# Side-chain changes in a minibinder against a gamma-glutamylcyclotransferase AIG2-like protein

The starting design was a 92-residue minibinder that laid two helices against its target, a gamma-glutamylcyclotransferase AIG2-like domain-containing protein.

Target sequence: MQTVFVYGTLRAGEVNDIREAAARNEIAEPNLLGTATVRGHLFDFGAYPGLVADEQGVDVIGDVYEIDDELVAVLDEIEAVFPGVEGRFLAREVMVKVDDNVVNCRFYPVTPHAAKGLPEIKSGDWVQYRTTR

Starting design: HLSGEEEEARQAAIYAYKKKLGKLHMYRNQLRGYIQFDETQLAKAQAAEESAEVAKEKADLRKELRMLRSFLAQVKRDMAEGQAQLDAVEAL

Computed backbone of the complex, before any changes:
Amino acid sequence: MQTVFVYGTLRAGEVNDIREAAARNEIAEPNLLGTATVRGHLFDFGAYPGLVADEQGVDVIGDVYEIDDELVAVLDEIEAVFPGVEGRFLAREVMVKVDDNVVNCRFYPVTPHAAKGLPEIKSGDWVQYRTTR
Amino acid sequence: HLSGEEEEARQAAIYAYKKKLGKLHMYRNQLRGYIQFDETQLAKAQAAEESAEVAKEKADLRKELRMLRSFLAQVKRDMAEGQAQLDAVEAL
């Protein structure tokens, strides 16, 4: 079991909802721990967002899940390393506060280069942005 | 009618095919997103004032799009094949 922070298309109700991803892959259901924030800048890539981590950014909103190691492997392959788009998304870790607990979460930020010139989502909230744009 | 051993093998095969299809579904969704992004960037570069930098950007995007589209086509073929395999095993 590992903990992940998801801020974009893997969020609850989004196109790649992590619970549906687990079910499709015949993997144990993710355990939702709650919502949290990661400091940074969120950018609009059209069909998905990208987070550039930065302590001087805004609170970027996401869901925190405890997930099976097999699902971590799937997410790493799909999100962090993909032929033809090398270096766009990274696999990283960040300490996240969920309620009264601080947990080390895996998450998938983008590089500042990949986000250059894209519209910024100043609210830090992909779900709100997608549903209101 | 399948024996207990044959039914166990059938269930293992169903599980394996479903897992394969689930992963391919995620690949397809990711490739569609990346292709959409690159198509948008290419359209912006095509509308921009010509320069050596813009020409290189367009060439790089076209190369990446050819690669991504080729991968998507392969994923779609693998999904069709996997679905047919799953259907055949479920029908046993």

Binder helix 1 supplied most of the interface. It ran from the target loop bearing E26, across the helical target residues A21, E77 and I78, to a group of loop aromatics that included target Y48 and F82. Helix 2 met the target loop at G84 and V85. All structures were modelled, and every effect on binding was judged from the computed interface rather than measured. Each trial made a change to the incumbent, the best design up to that point, and was compared with it.

## The central patch and its surroundings

The first trial, L31F, enlarged a helix 1 leucine that lay against target F82. Predicted affinity was essentially unchanged, and leucine was kept. The new ring also met F82, while binder M67 gained contact with target G84 and binder Y34 lost contact with F82, so gains and losses may have balanced.

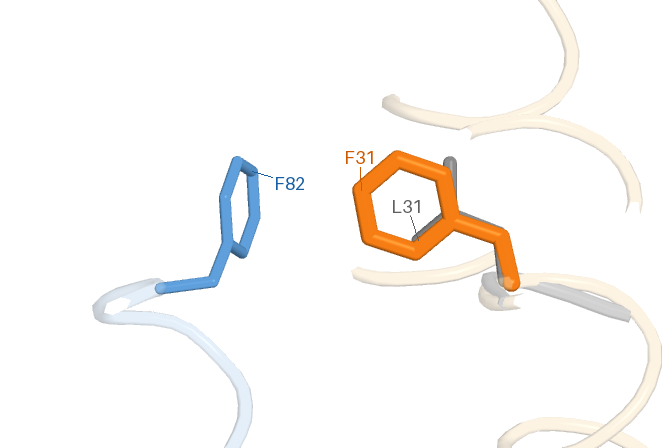
L31F beside target F82, with the old side chain in gray, the new one in orange and the target in blue. Dashes in these pictures mark polar contacts in a single prediction; the text counts only contacts that most of the models share.

E8A removed the charge from an early helix 1 glutamate that had no consistent partner on the target. Predicted affinity held level, and the starting design remained the incumbent. Alanine found no partner either, as expected of a position outside the interface.

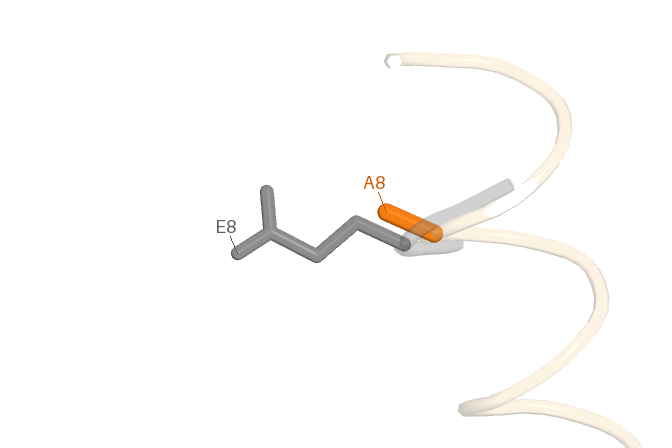
E8A, with no target residue near enough to be drawn.

M26L replaced a helix 1 methionine that rested on A21, V74 and I78 in the target's helices. Predicted affinity rose, and this variant became the incumbent. Leucine retained A21 and I78 and exchanged V74 for target N16, while the backbone of binder G22 gained a hydrogen bond to target N25. The shorter, less flexible side chain may have let the helix settle more snugly while still covering the nonpolar patch.

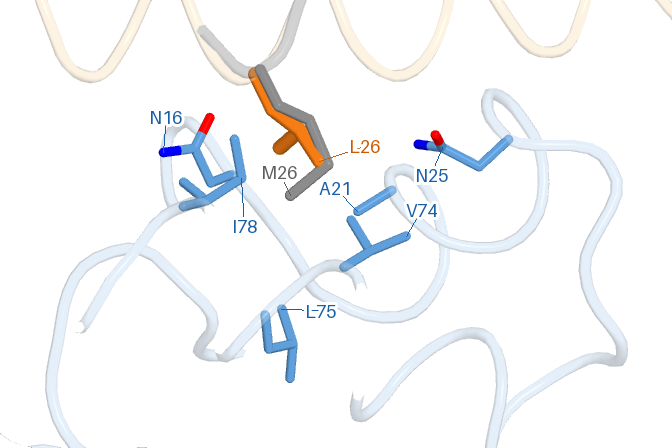
M26L among target N16, A21, N25, V74, L75 and I78.

On helix 2, F71Y added a hydroxyl to a ring that touched target P83. Predicted affinity was about the same, so phenylalanine stayed. Tyrosine contacted target F82 and P83 and hydrogen-bonded to the P83 backbone, a bond that perhaps only repaid the cost of taking the hydroxyl out of water.

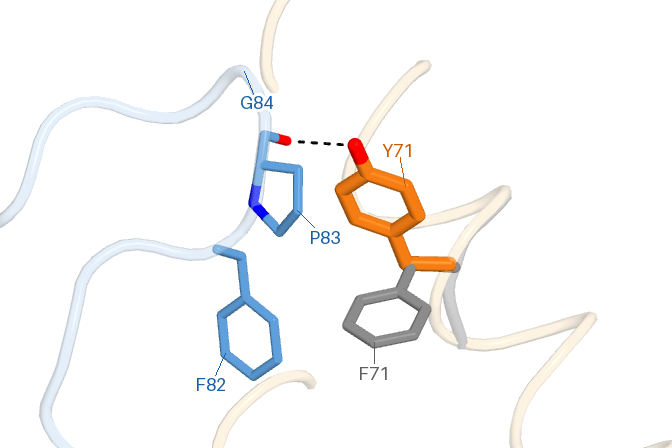
F71Y against target F82, P83 and G84.

## Polar contacts along helix 1

K19R altered a lysine that formed a salt bridge with target E70, lay along target E26 and hydrogen-bonded to the backbone of target N25. Predicted affinity showed no clear shift, and the change was not adopted. Arginine preserved the E70 and E26 contacts without the hydrogen bond, and binder Q30 lost contact with target F82. Either long, positive side chain appeared adequate here.

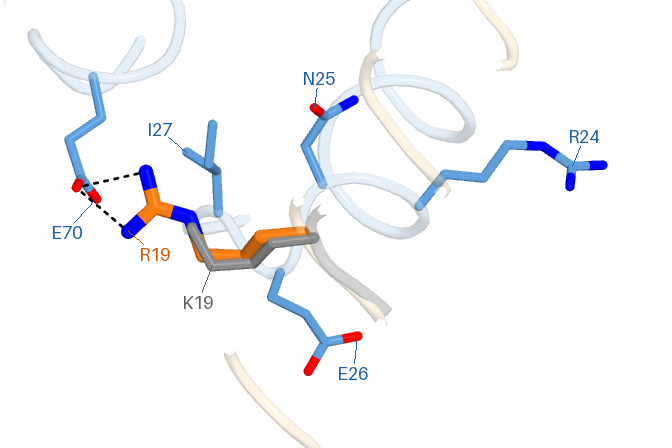
K19R near target R24, N25, E26, I27 and E70.

D38E lengthened an aspartate that was paired with R88 in a target loop. Predicted affinity fell. Glutamate still made the salt bridge, but binder E64 lost its own bridge to R88, suggesting that the shorter acid allowed both helices to share the arginine.

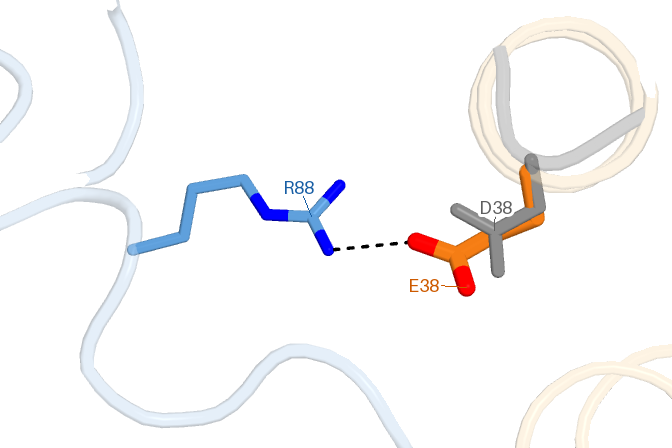
D38E facing target R88.

Q30N shortened a glutamine that, in the incumbent, hydrogen-bonded to target N16 and E79 and touched target I78 and F82. Predicted affinity increased, and the change was carried forward alongside M26L. Asparagine kept the N16 bond and the F82 contact but bonded to the I78 backbone instead of E79, and binder K23 came to lie against target E77. The shorter amide probably spanned this gap with less flexibility to lose.

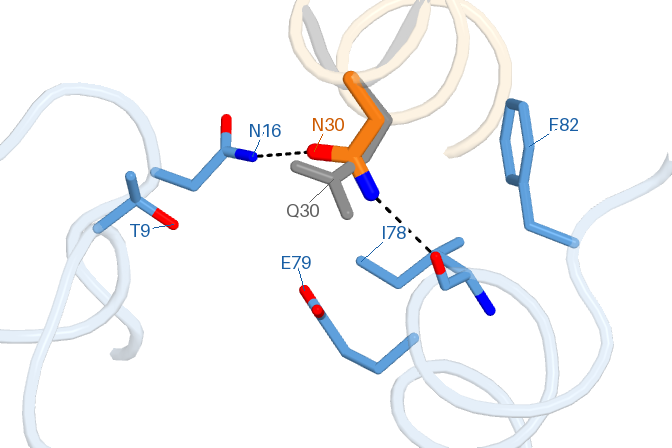
Q30N among target T9, N16, I78, E79 and F82.

## The surface around target F82

Y27L substituted a helix 1 tyrosine that leaned on target E77 and F82 and hydrogen-bonded to E77. Predicted affinity was lower than the incumbent's. Leucine touched target I78 and F82, and binder N29 gained contact with target N16, but position 27 no longer engaged E77. A purely aliphatic group seemed a poorer match for this partly polar, partly aromatic site.

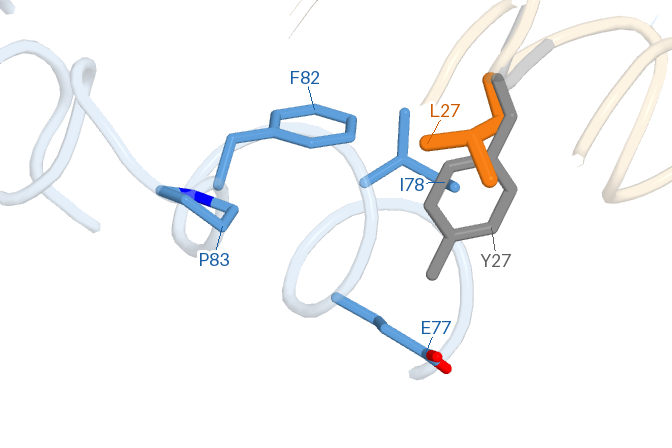
Y27L beside target E77, I78, F82 and P83.

Two turns further along, Y34L replaced a tyrosine nestled among target Y48, F82 and V85. Predicted affinity decreased. Leucine reached the same residues and also target G84, which binder M67 ceased to touch. A flat ring may have fitted the aromatic neighbours better than a branched side chain did.

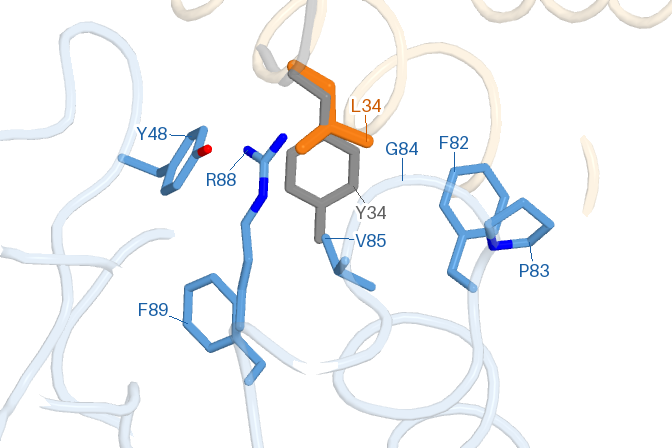
Y34L among target Y48, F82, P83, G84, V85, R88 and F89.

## The flanks at target R24 and P83

G22E placed a charged side chain on helix 1 where glycine had hydrogen-bonded through its backbone to target N25. Predicted affinity fell sharply, and the binder could not be placed reliably on the target. There were thus no trustworthy contacts to interpret, although the helix plausibly passed too close to the target to accommodate glutamate.

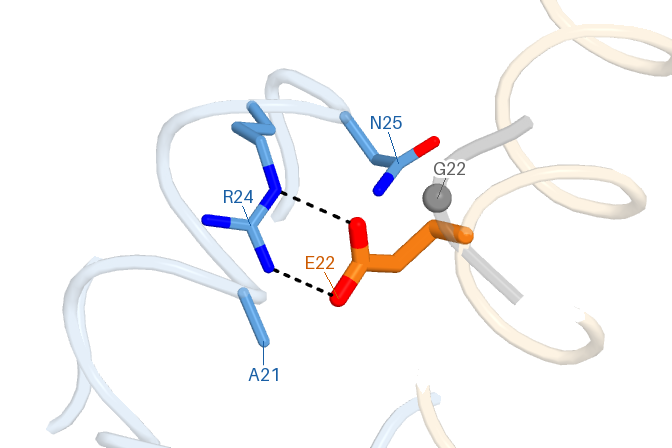
G22E with target A21, R24 and N25.

H25E introduced an acid in place of a helix 1 histidine that rested against target R24. Predicted affinity was much lower. Yet glutamate formed a salt bridge with R24, binder K19 gained contact with target N25, and binder E64 and L68 reached target G84. These contacts did not explain the loss, a reminder that a modelled salt bridge need not improve an interface.

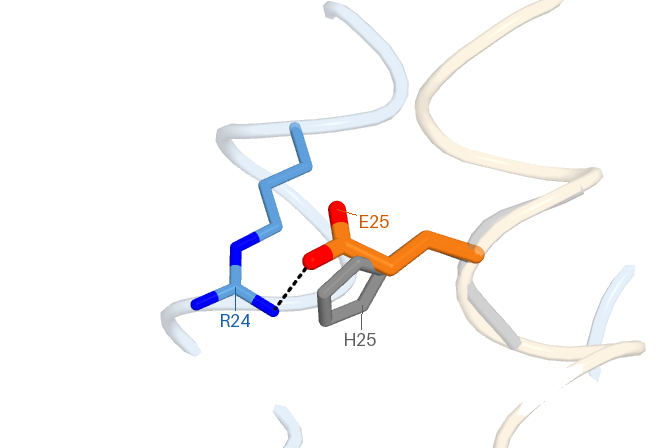
H25E next to target R24.

On helix 2, F71K exchanged the phenylalanine, which now touched target F82 and P83, for lysine. A decrease in predicted affinity followed. Lysine kept only P83, binder M67 left target G84, and binder K23 lay less closely against target E77. Given that tyrosine had been tolerated, this loop appeared to favor an aromatic partner.

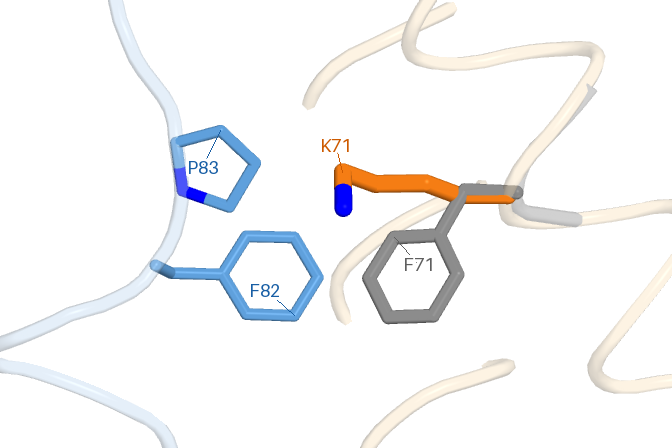
F71K against target F82 and P83.

E64Y put a ring in place of the helix 2 glutamate that formed a salt bridge with target R88. Predicted affinity fell. Tyrosine touched target G84 instead, and binder M67 lost its contact there. As with D38E, loss of the bridge from position 64 was a likely contributor.

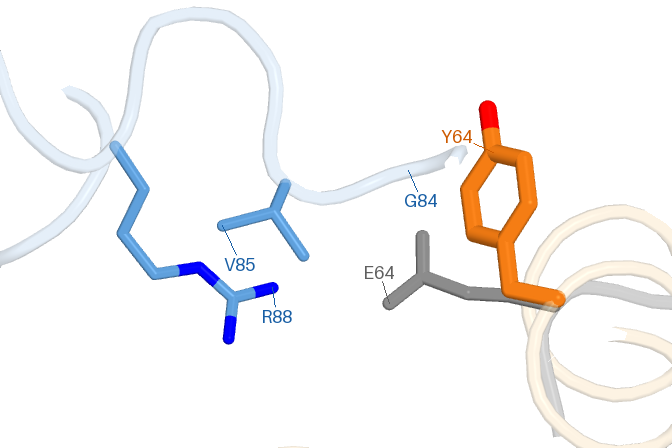
E64Y near target G84, V85 and R88.

H25Q returned to the histidine beside target R24, this time with a neutral amide. Predicted affinity came out lower. Glutamine maintained the contact and added a hydrogen bond to R24, while binder M67 parted from target G84. Negative charge was therefore unlikely to be the only difficulty at this position.

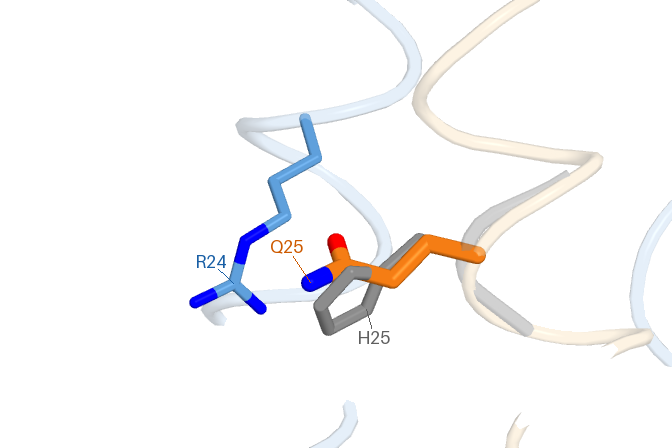
H25Q next to target R24.

Y27K offered a positive charge to target E77 in place of the tyrosine that hydrogen-bonded to it and touched target F82. Predicted affinity decreased. Lysine made the salt bridge and contacted target I78 and F82, while binder E64 replaced binder M67 against target G84. Together with Y27L, this suggested that neither charge nor nonpolar contact could substitute for a ring bearing a hydroxyl.

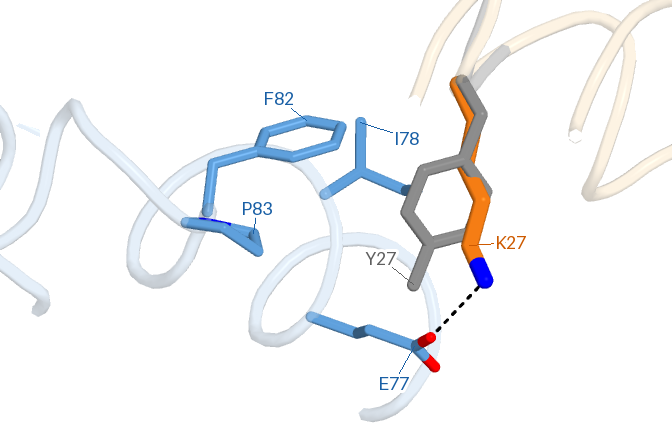
Y27K beside target E77, I78, F82 and P83.

H25D swapped the histidine lying against target R24 for a short acid. Predicted affinity was lower, although aspartate formed a salt bridge with R24. Glutamate, glutamine and aspartate had each made a polar bond and each fallen short, so the flat imidazole ring may have been what suited the arginine.

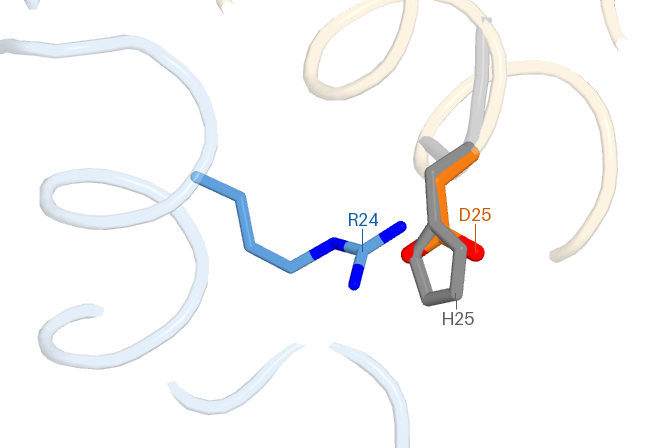
H25D next to target R24.

K19T shortened and neutralized the helix 1 lysine that engaged target E70, E26 and the N25 backbone. Predicted affinity fell. Threonine touched N25 and E26 but made neither the salt bridge nor the hydrogen bond. Because arginine had lost that hydrogen bond at no evident cost, the missing charge pair with E70 was the likelier cause.

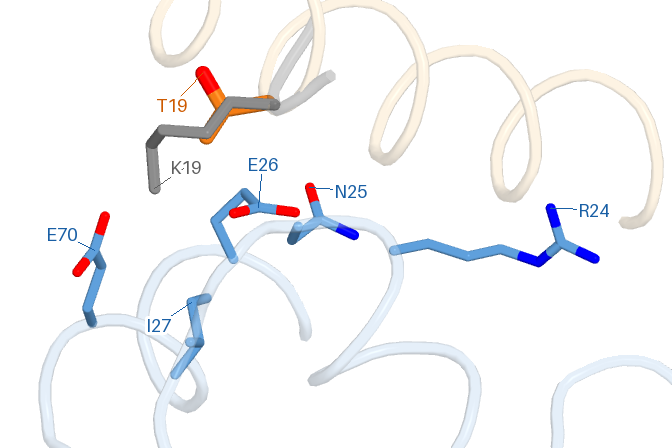
K19T near target R24, N25, E26, I27 and E70.

## The interface as a whole

The best design in the series carried M26L and Q30N. Its interface was modelled with confidence, and its predicted affinity was far higher than that of the starting design.

Final design: HLSGEEEEARQAAIYAYKKKLGKLHLYRNNLRGYIQFDETQLAKAQAAEESAEVAKEKADLRKELRMLRSFLAQVKRDMAEGQAQLDAVEAL

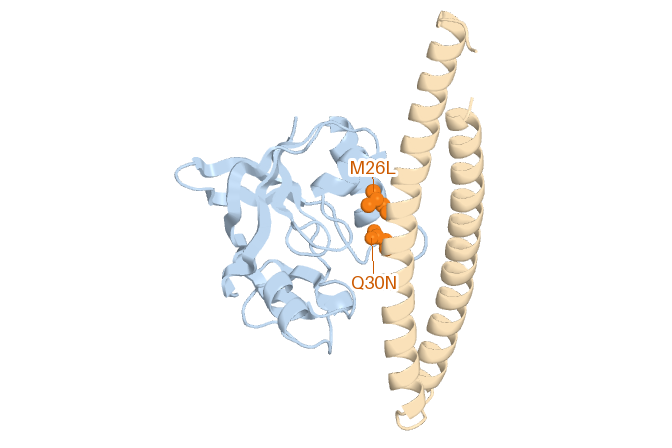
The final complex, with the target in pale blue, the binder in pale orange and the side chains that differ from the start as orange spheres.

The predictions favored compact residues at the centre of binder helix 1: glycine at 22 beside target N25, leucine at 26 against target A21 and I78, and asparagine at 30 linking target N16 to the I78 backbone. Around these they favored rings, namely histidine at 25 against target R24, tyrosines at 27 and 34 around target F82, and phenylalanine or tyrosine at 71 against target P83. At the edges they preferred a long, positive side chain at 19 for target E70, and aspartate at 38 with glutamate at 64 for target R88.

Enlarging binder L31 or neutralizing binder E8 brought no predicted benefit. The changes to avoid were glutamate at 22 or 25 above all, followed by replacing the interface rings with non-aromatic side chains and disturbing the salt bridges at either end of the site.